Nanobody variants against the toxin HicA

Target, toxin HicA: MPKLRPEKPTEVIRKLRQLGFEGPFGGGRHPVMRRPQTGKKISVPMHKGQDLPIGTLRAILRAVGISIEEWAKL

Starting nanobody: ELQLVESGGGLVQAGGSLTVSCAASGRTSGIFLMGWSRQAPGKERELVAVITSVGYTYYADTVKGRFTISRDNAKNTLYLQMNSLKPEDTAMYYCAATRLGSYELDYWGQGTQVTVSG

Modelled complex:
């Protein structure tokens, strides 16, 4: 099984766009990505120069409903 | 080439139940999302329900609590169990799928008609 690794917020946003999400929207510390068809919203914490921790990434993958194997292919 | 074929539509009385099915064939590897949309005459197509490859579901508010989406990955088959049907549920029901990483192009079936009378 592929292992989940810390990723930059810009990479996470890129992958979310490949999954049909638009954004990021909103100013501030926690911009939101939204899937227009379902209204699903996902907060992507944006701290300059910092990768998202694995725990945050796991929460994002669960919210999207995607496996680690699928995420690794994006 | 991925092909989607719906079945199970028909005429049903208000308050009744019906299950529609969608068989996926051809290049079925890499399917991430499957779902149902519906279109009544003169109206825009609307999303009804979606299920991801790991079984997470979404339902439109208009069907929540009445419809259940499910997916048999071994048979490459998608189901929609529709309970407590209303005349407003009358529509052509389309199966749809999206491959991982290709959200701009969806695969669609030809549809199956569901008509709710009463």
């Amino acid at each position: 099984m592929p292992k989940l690794r810390p990723e930059k917020p810009t990479e996470v946003i890129r992958k979310l766009r490949q999954l049909g999400f638009e954004g990021p929207f909103g100013g501030g510390r926690h911009p939101v990505m939204r899937r227009p068809q379902t209204g699903k919203k996902i907060s992507v914490p944006m701290h300059k120069g910092q990768d998202l921790p694995i725990g945050t990434l796991r929460a994002i993958l669960r919210a999207v409903g995607i496996s680690i194997e699928e995420w690794a292919k994006l | 080439e991925l092909q989607l074929v719906e079945s199970g539509g028909g005429l049903v009385q208000a308050g009744g139940s019906l299950t529609v099915s969608c068989a996926a064939s051809g290049r079925t590897s890499g399917i991430f999302l499957m779902g149902w949309s519906r279109q009544a005459p003169g109206k825009e197509r609307e999303l009804v329900a979606v299920i991801t490859s790991v079984g997470y579901t979404y339902y439109a508010d208009t069907v929540k609590g009445r419809f259940t989406i499910s997916r048999d990955n071994a048979k490459n088959t998608l189901y929609l169990q529709m309970n407590s049907l209303k005349p407003e549920d009358t529509a052509m029901y389309y199966c749809a799928a999206t491959r991982l990483g290709s959200y701009e192009l969806d695969y669609w079936g030809q549809g199956t008609q569901v008509t709710v009378s009463g």

The site on HicA included helical residues Gln18, Leu19, Arg62 to Val64, Glu70 and Lys73, a strand-and-loop stretch from Arg35 to Lys40, and a loop from Gly65 to Ser67. Numbering is sequential along each chain and follows no antibody scheme. All structures and effects on binding were computed rather than measured. Each candidate was made from, and compared with, the best design so far, called the template, and every change was in the nanobody.

The first candidate combined L33F in CDR1 with Y56R in CDR2. Leu33 had no steady partner, while Tyr56 lay against HicA's Arg62 and Gly65. The pair ranked lower. No reliable bound arrangement emerged, so neither change could be singled out.

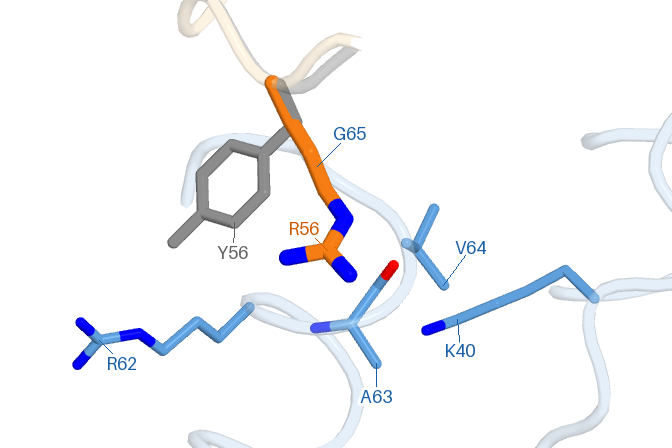
Y56R near HicA's Lys40 and Arg62 to Gly65, with the old side chain gray, the new one orange and target residues blue. Only one of the repeated predictions is pictured each time, with dashes for its possible hydrogen bonds; the discussion ignores those that don't recur across predictions.

Y103G removed a CDR3 ring that rested on HicA's Arg17, Gln18 and Gly20. This was a better predicted binder and became the template. Gly103 made a backbone-to-backbone hydrogen bond with the target's Gln18, suggesting that a small, flexible residue let the main chains meet.

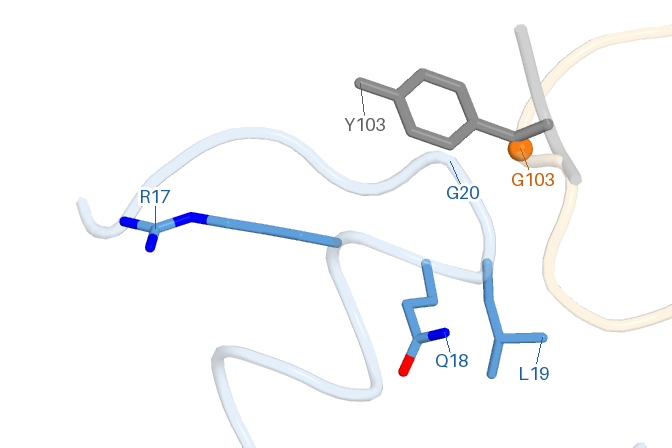
Y103G beside HicA's Arg17 to Gly20.

Y56K replaced the tyrosine lying on HicA's Arg62 and Gly65. It was predicted to stabilize the complex and was kept. Lys56 still touched the target's Gly65 but sat near its Lys40, a like charge, so the contacts did not explain the gain.

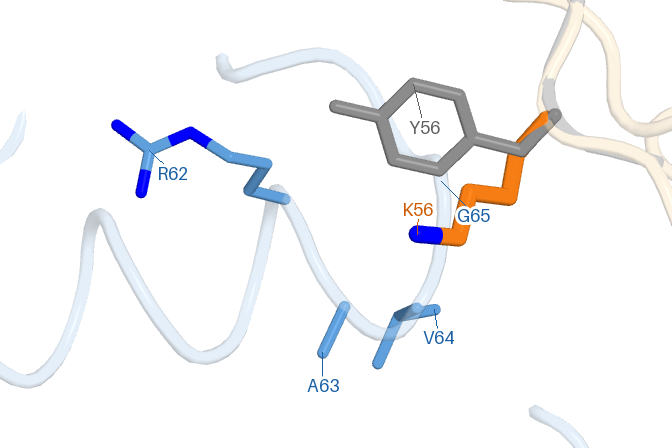
Y56K beside HicA's Arg62 to Gly65.

Next, K56D and G103P altered that lysine and the glycine whose backbone now bonded to HicA's Gln18 and Gln37. The candidate ranked far lower and could not be placed on the target with confidence. Proline restricts the backbone and lacks an amide hydrogen, which may have mattered, but the aspartate could also have contributed.

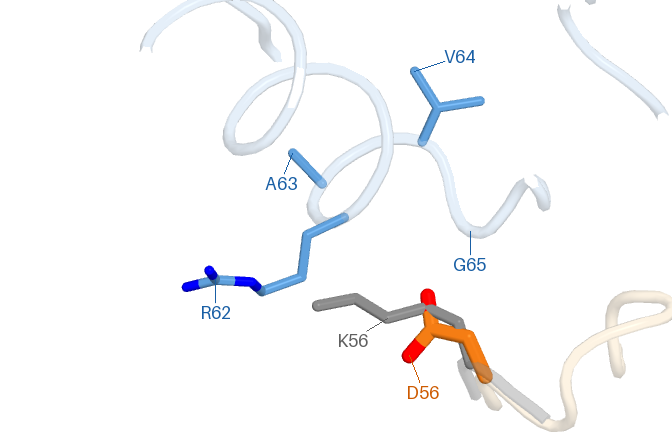
K56D with HicA's Arg62 to Gly65.

G103N put an amide side chain on the same hydrogen-bonded glycine. The result was a poorer predicted binder. Asn103 only grazed HicA's Arg17, Gln18, Gly20 and Gln37, and the backbone bonds were gone, consistent with a side chain hindering close approach.

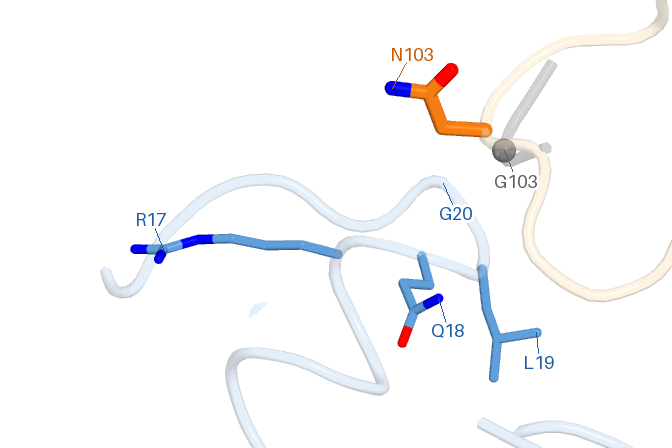
G103N beside HicA's Arg17 to Gly20.

Y58D and D106T came together. Tyr58 in CDR2 had leaned on HicA's Thr38, whereas Asp106 in CDR3 had no lasting contact. This candidate ranked higher, and both changes were carried forward. Asp58 formed a salt bridge with the target's Arg35, hydrogen-bonded to its Thr38 and touched its Lys40, although the nanobody's Val54 lost contact with HicA's Ile66. Thr106 found no partner, making the acid beside a basic patch the likelier contributor.

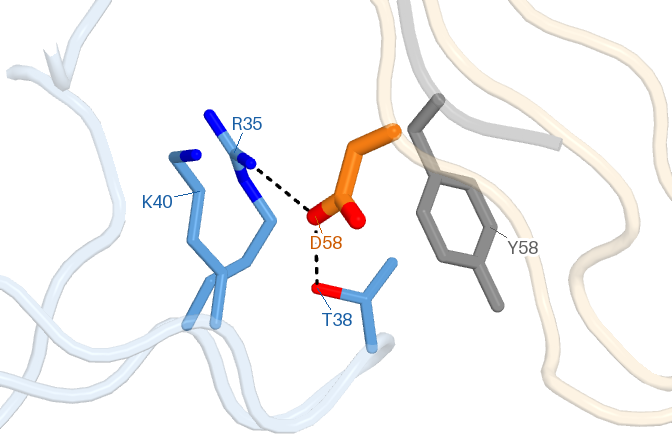
Y58D among HicA's Arg35, Thr38 and Lys40.

S102R changed a CDR3 serine that just brushed HicA's Gln18. It gave a better predicted binder and the new template. Arg102 made equally little contact, but the bond from the nanobody's Gly103 to the Gln18 backbone, absent in the preceding template, returned. The benefit may have come indirectly through loop shape.

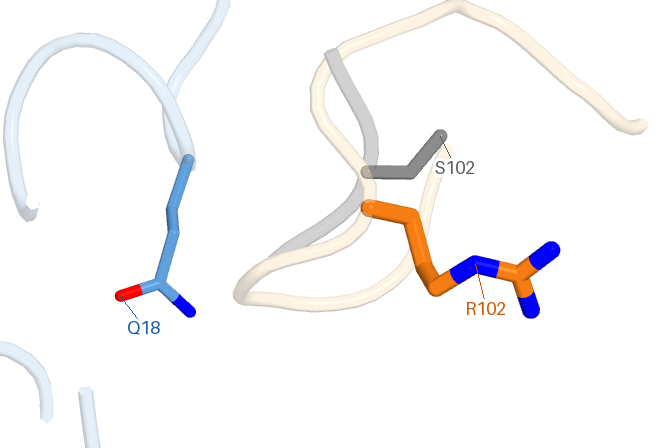
S102R next to HicA's Gln18.

K56D was then tried alone, replacing a lysine that lay along HicA's Ala63, Val64 and Gly65, close to its Lys40. It was predicted to destabilize the complex. Asp56 gained a salt bridge to Lys40 but, of the other partners, kept only Gly65. Lysine's reach may have been worth more than the charge pair.

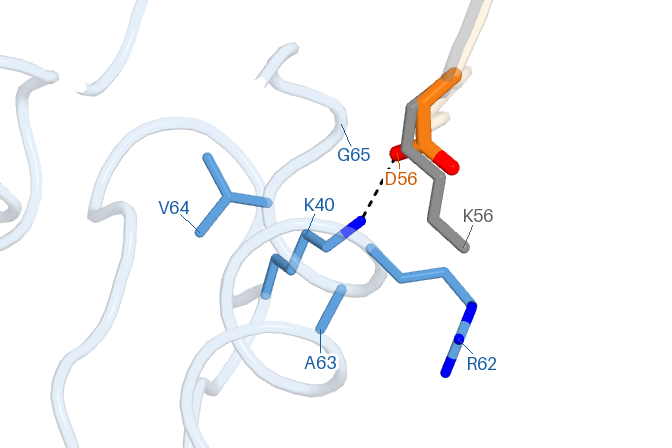
K56D near HicA's Lys40 and Arg62 to Gly65.

D58Y restored tyrosine where aspartate engaged HicA's Arg35, Thr38 and Lys40. The ranking fell sharply. Tyr58 merely rested on Thr38, without the salt bridge or hydrogen bond, and the nanobody's Lys56 lost the target's Ala63 and Val64. Since Thr106 remained, this isolated the value of Asp58 over tyrosine, probably as a better match for this polar patch.

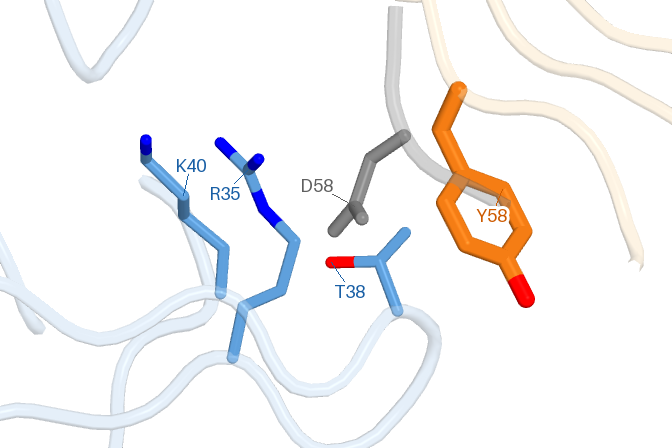
D58Y among HicA's Arg35, Thr38 and Lys40.

V54L enlarged a CDR2 valine touching HicA's Gly65. Predicted binding was essentially unchanged, and the template stayed. Leu54 also reached the target's Ile66 and Ser67, but the nanobody's Phe32 lost its contact with Gly65, perhaps an even trade.

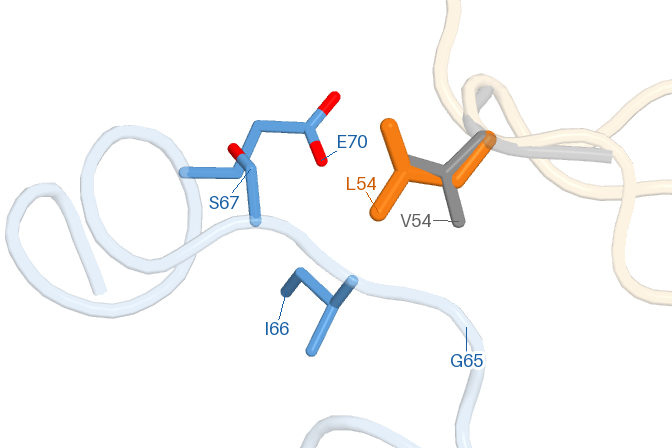
V54L beside HicA's Gly65 to Ser67 and Glu70.

F32V replaced the CDR1 ring seated against HicA's Leu19, Gly65, Ile66 and Glu70. This made a far poorer predicted binder. Val32 kept those partners except Gly65, and the nanobody's Gly103 lost its bond to the target's Gln18. Valine probably filled this largely nonpolar spot less well, and new contacts from the nanobody's Leu47 and Val50 to HicA's Arg35 did not compensate.

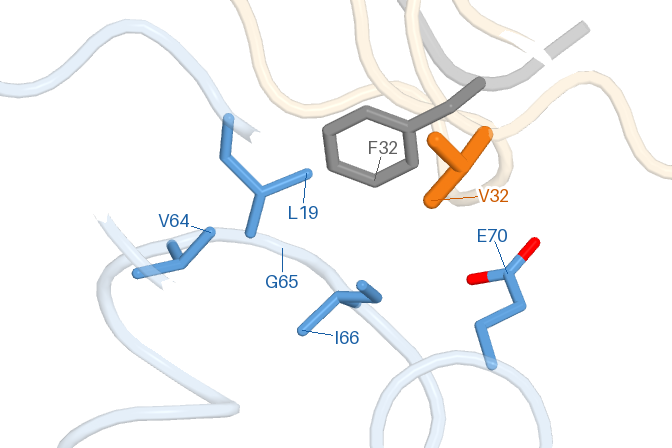
F32V against HicA's Leu19, Gly65, Ile66 and Glu70.

Another candidate paired F32V with T52S, altering the same ring and a CDR2 threonine hydrogen-bonded to the backbone of HicA's Gly65. It ranked far below the template. Ser52 preserved that bond, while Val32 touched only the target's Ile66 and Glu70. Given the result for F32V alone, the missing ring could account for the drop.

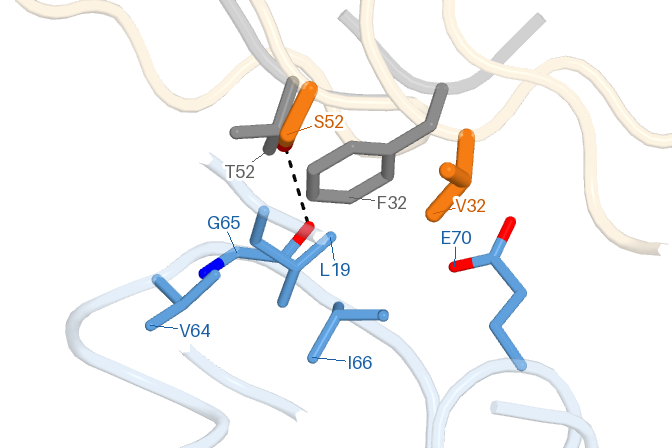
F32V and T52S with HicA's Leu19, Gly65, Ile66 and Glu70.

F32I and G103Y changed that ring along with the glycine bonded to HicA's Gln18. Together they were predicted to destabilize the complex greatly. Ile32 held the target's Leu19 and Glu70 but lost Gly65 and Ile66, and Tyr103 had no steady partner. Both changes plausibly contributed.

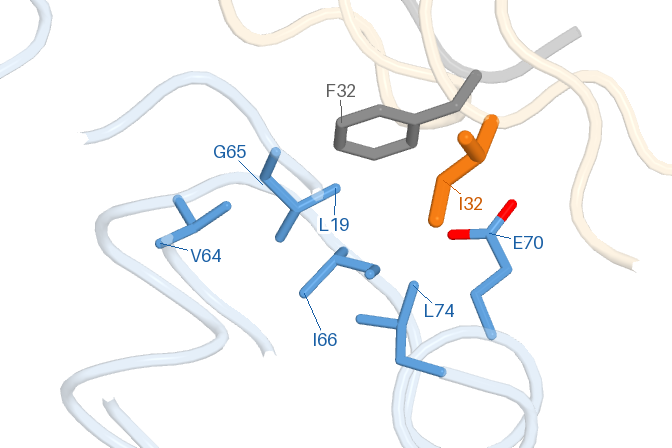
F32I near HicA's Leu19, Gly65, Ile66, Glu70 and Leu74.

L100V shortened a CDR3 leucine nestled against HicA's Glu70, Lys73 and Leu74. A much poorer predicted binder resulted. Val100 had the same neighbors, though the nanobody's Phe32 slipped off the target's Gly65. The contacts explained little of so large a drop; the shorter side chain may have fitted less snugly.

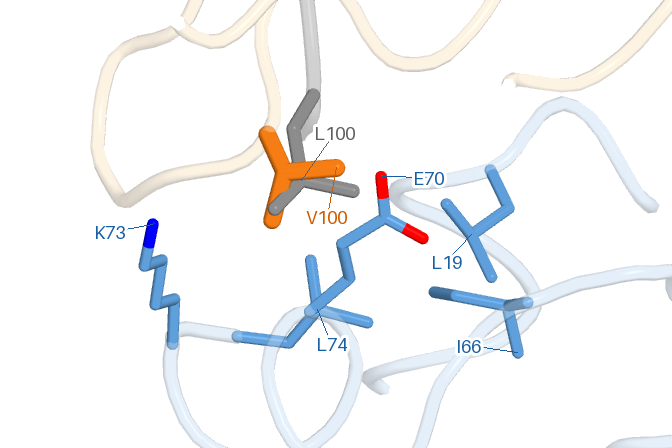
L100V against HicA's Glu70, Lys73 and Leu74.

L33D put an acid in place of a leucine that only skimmed HicA's Arg35. It ranked far lower. Asp33 made no persistent contact, even with that arginine. The interface offered no clear explanation, but leucine may have supported the nanobody's own loops.

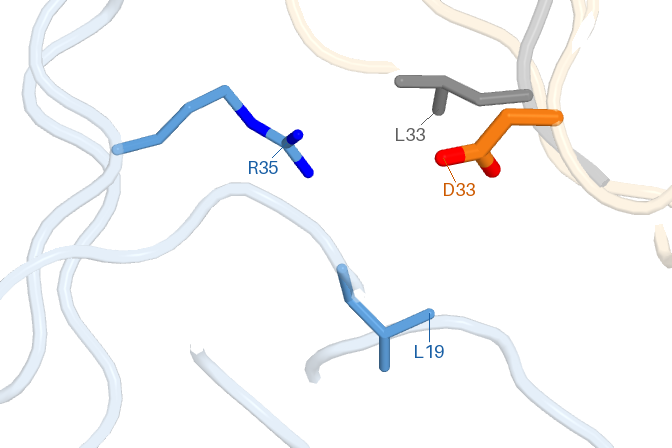
L33D near HicA's Leu19 and Arg35.

D58Q and T98E changed the aspartate engaging HicA's Arg35, Thr38 and Lys40, and a CDR3 threonine with no steady contact. The pair was predicted to stabilize the complex and was kept. Glu98 took over the salt bridge to the target's Arg35, while Gln58 hydrogen-bonded to the Thr38 backbone and touched Lys40. The nanobody's Leu47 moved from HicA's Gln37 to Thr38, which its Val50 also reached. Sharing the polar patch between two residues may have helped, though neither change was tested alone.

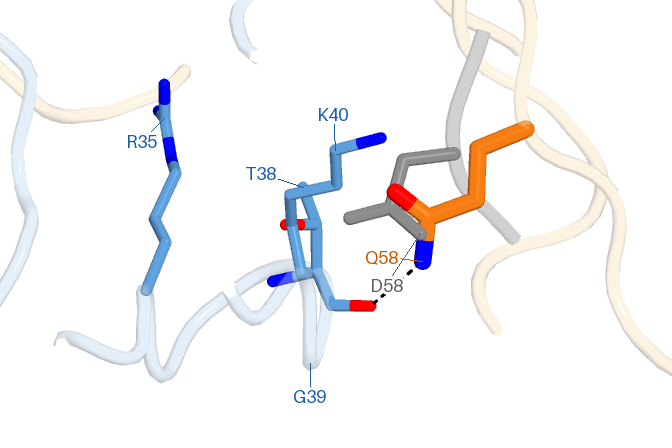
D58Q among HicA's Arg35, Thr38, Gly39 and Lys40.

That candidate was the best overall. Carrying Y56K, Y58Q, T98E, S102R, Y103G and D106T, it ranked far above the start and had a confidently predicted interface.

Final nanobody: ELQLVESGGGLVQAGGSLTVSCAASGRTSGIFLMGWSRQAPGKERELVAVITSVGKTQYADTVKGRFTISRDNAKNTLYLQMNSLKPEDTAMYYCAAERLGRGELTYWGQGTQVTVSG

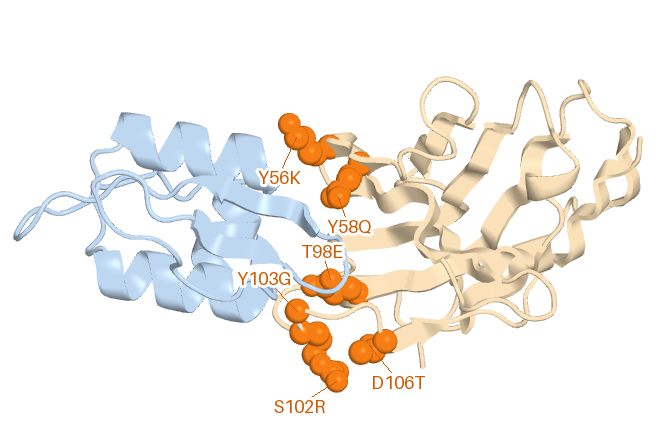
The final complex, with HicA pale blue, the nanobody pale orange and side chains that differ from the start as orange spheres.

Against HicA, the predictions favored a binder with substantial hydrophobic side chains at two anchors: Phe32 on the target's Leu19, Gly65 and Ile66, and Leu100 on its Glu70, Lys73 and Leu74. Nearby, the binder's Thr52 and Ser53 supplied hydrogen bonds to HicA's Gly65 backbone and Glu70. The predictions also favored an acid facing the target's Arg35, either Asp58 or, better, Glu98 paired with Gln58. Elsewhere in the binder they preferred glycine at 103 for backbone bonding to HicA's Gln18, lysine at 56 and arginine at 102. They disfavored smaller side chains at 32 and 100, larger ones at 103, tyrosine at 58, and aspartate at 33 or 56, even when Asp56 formed a salt bridge.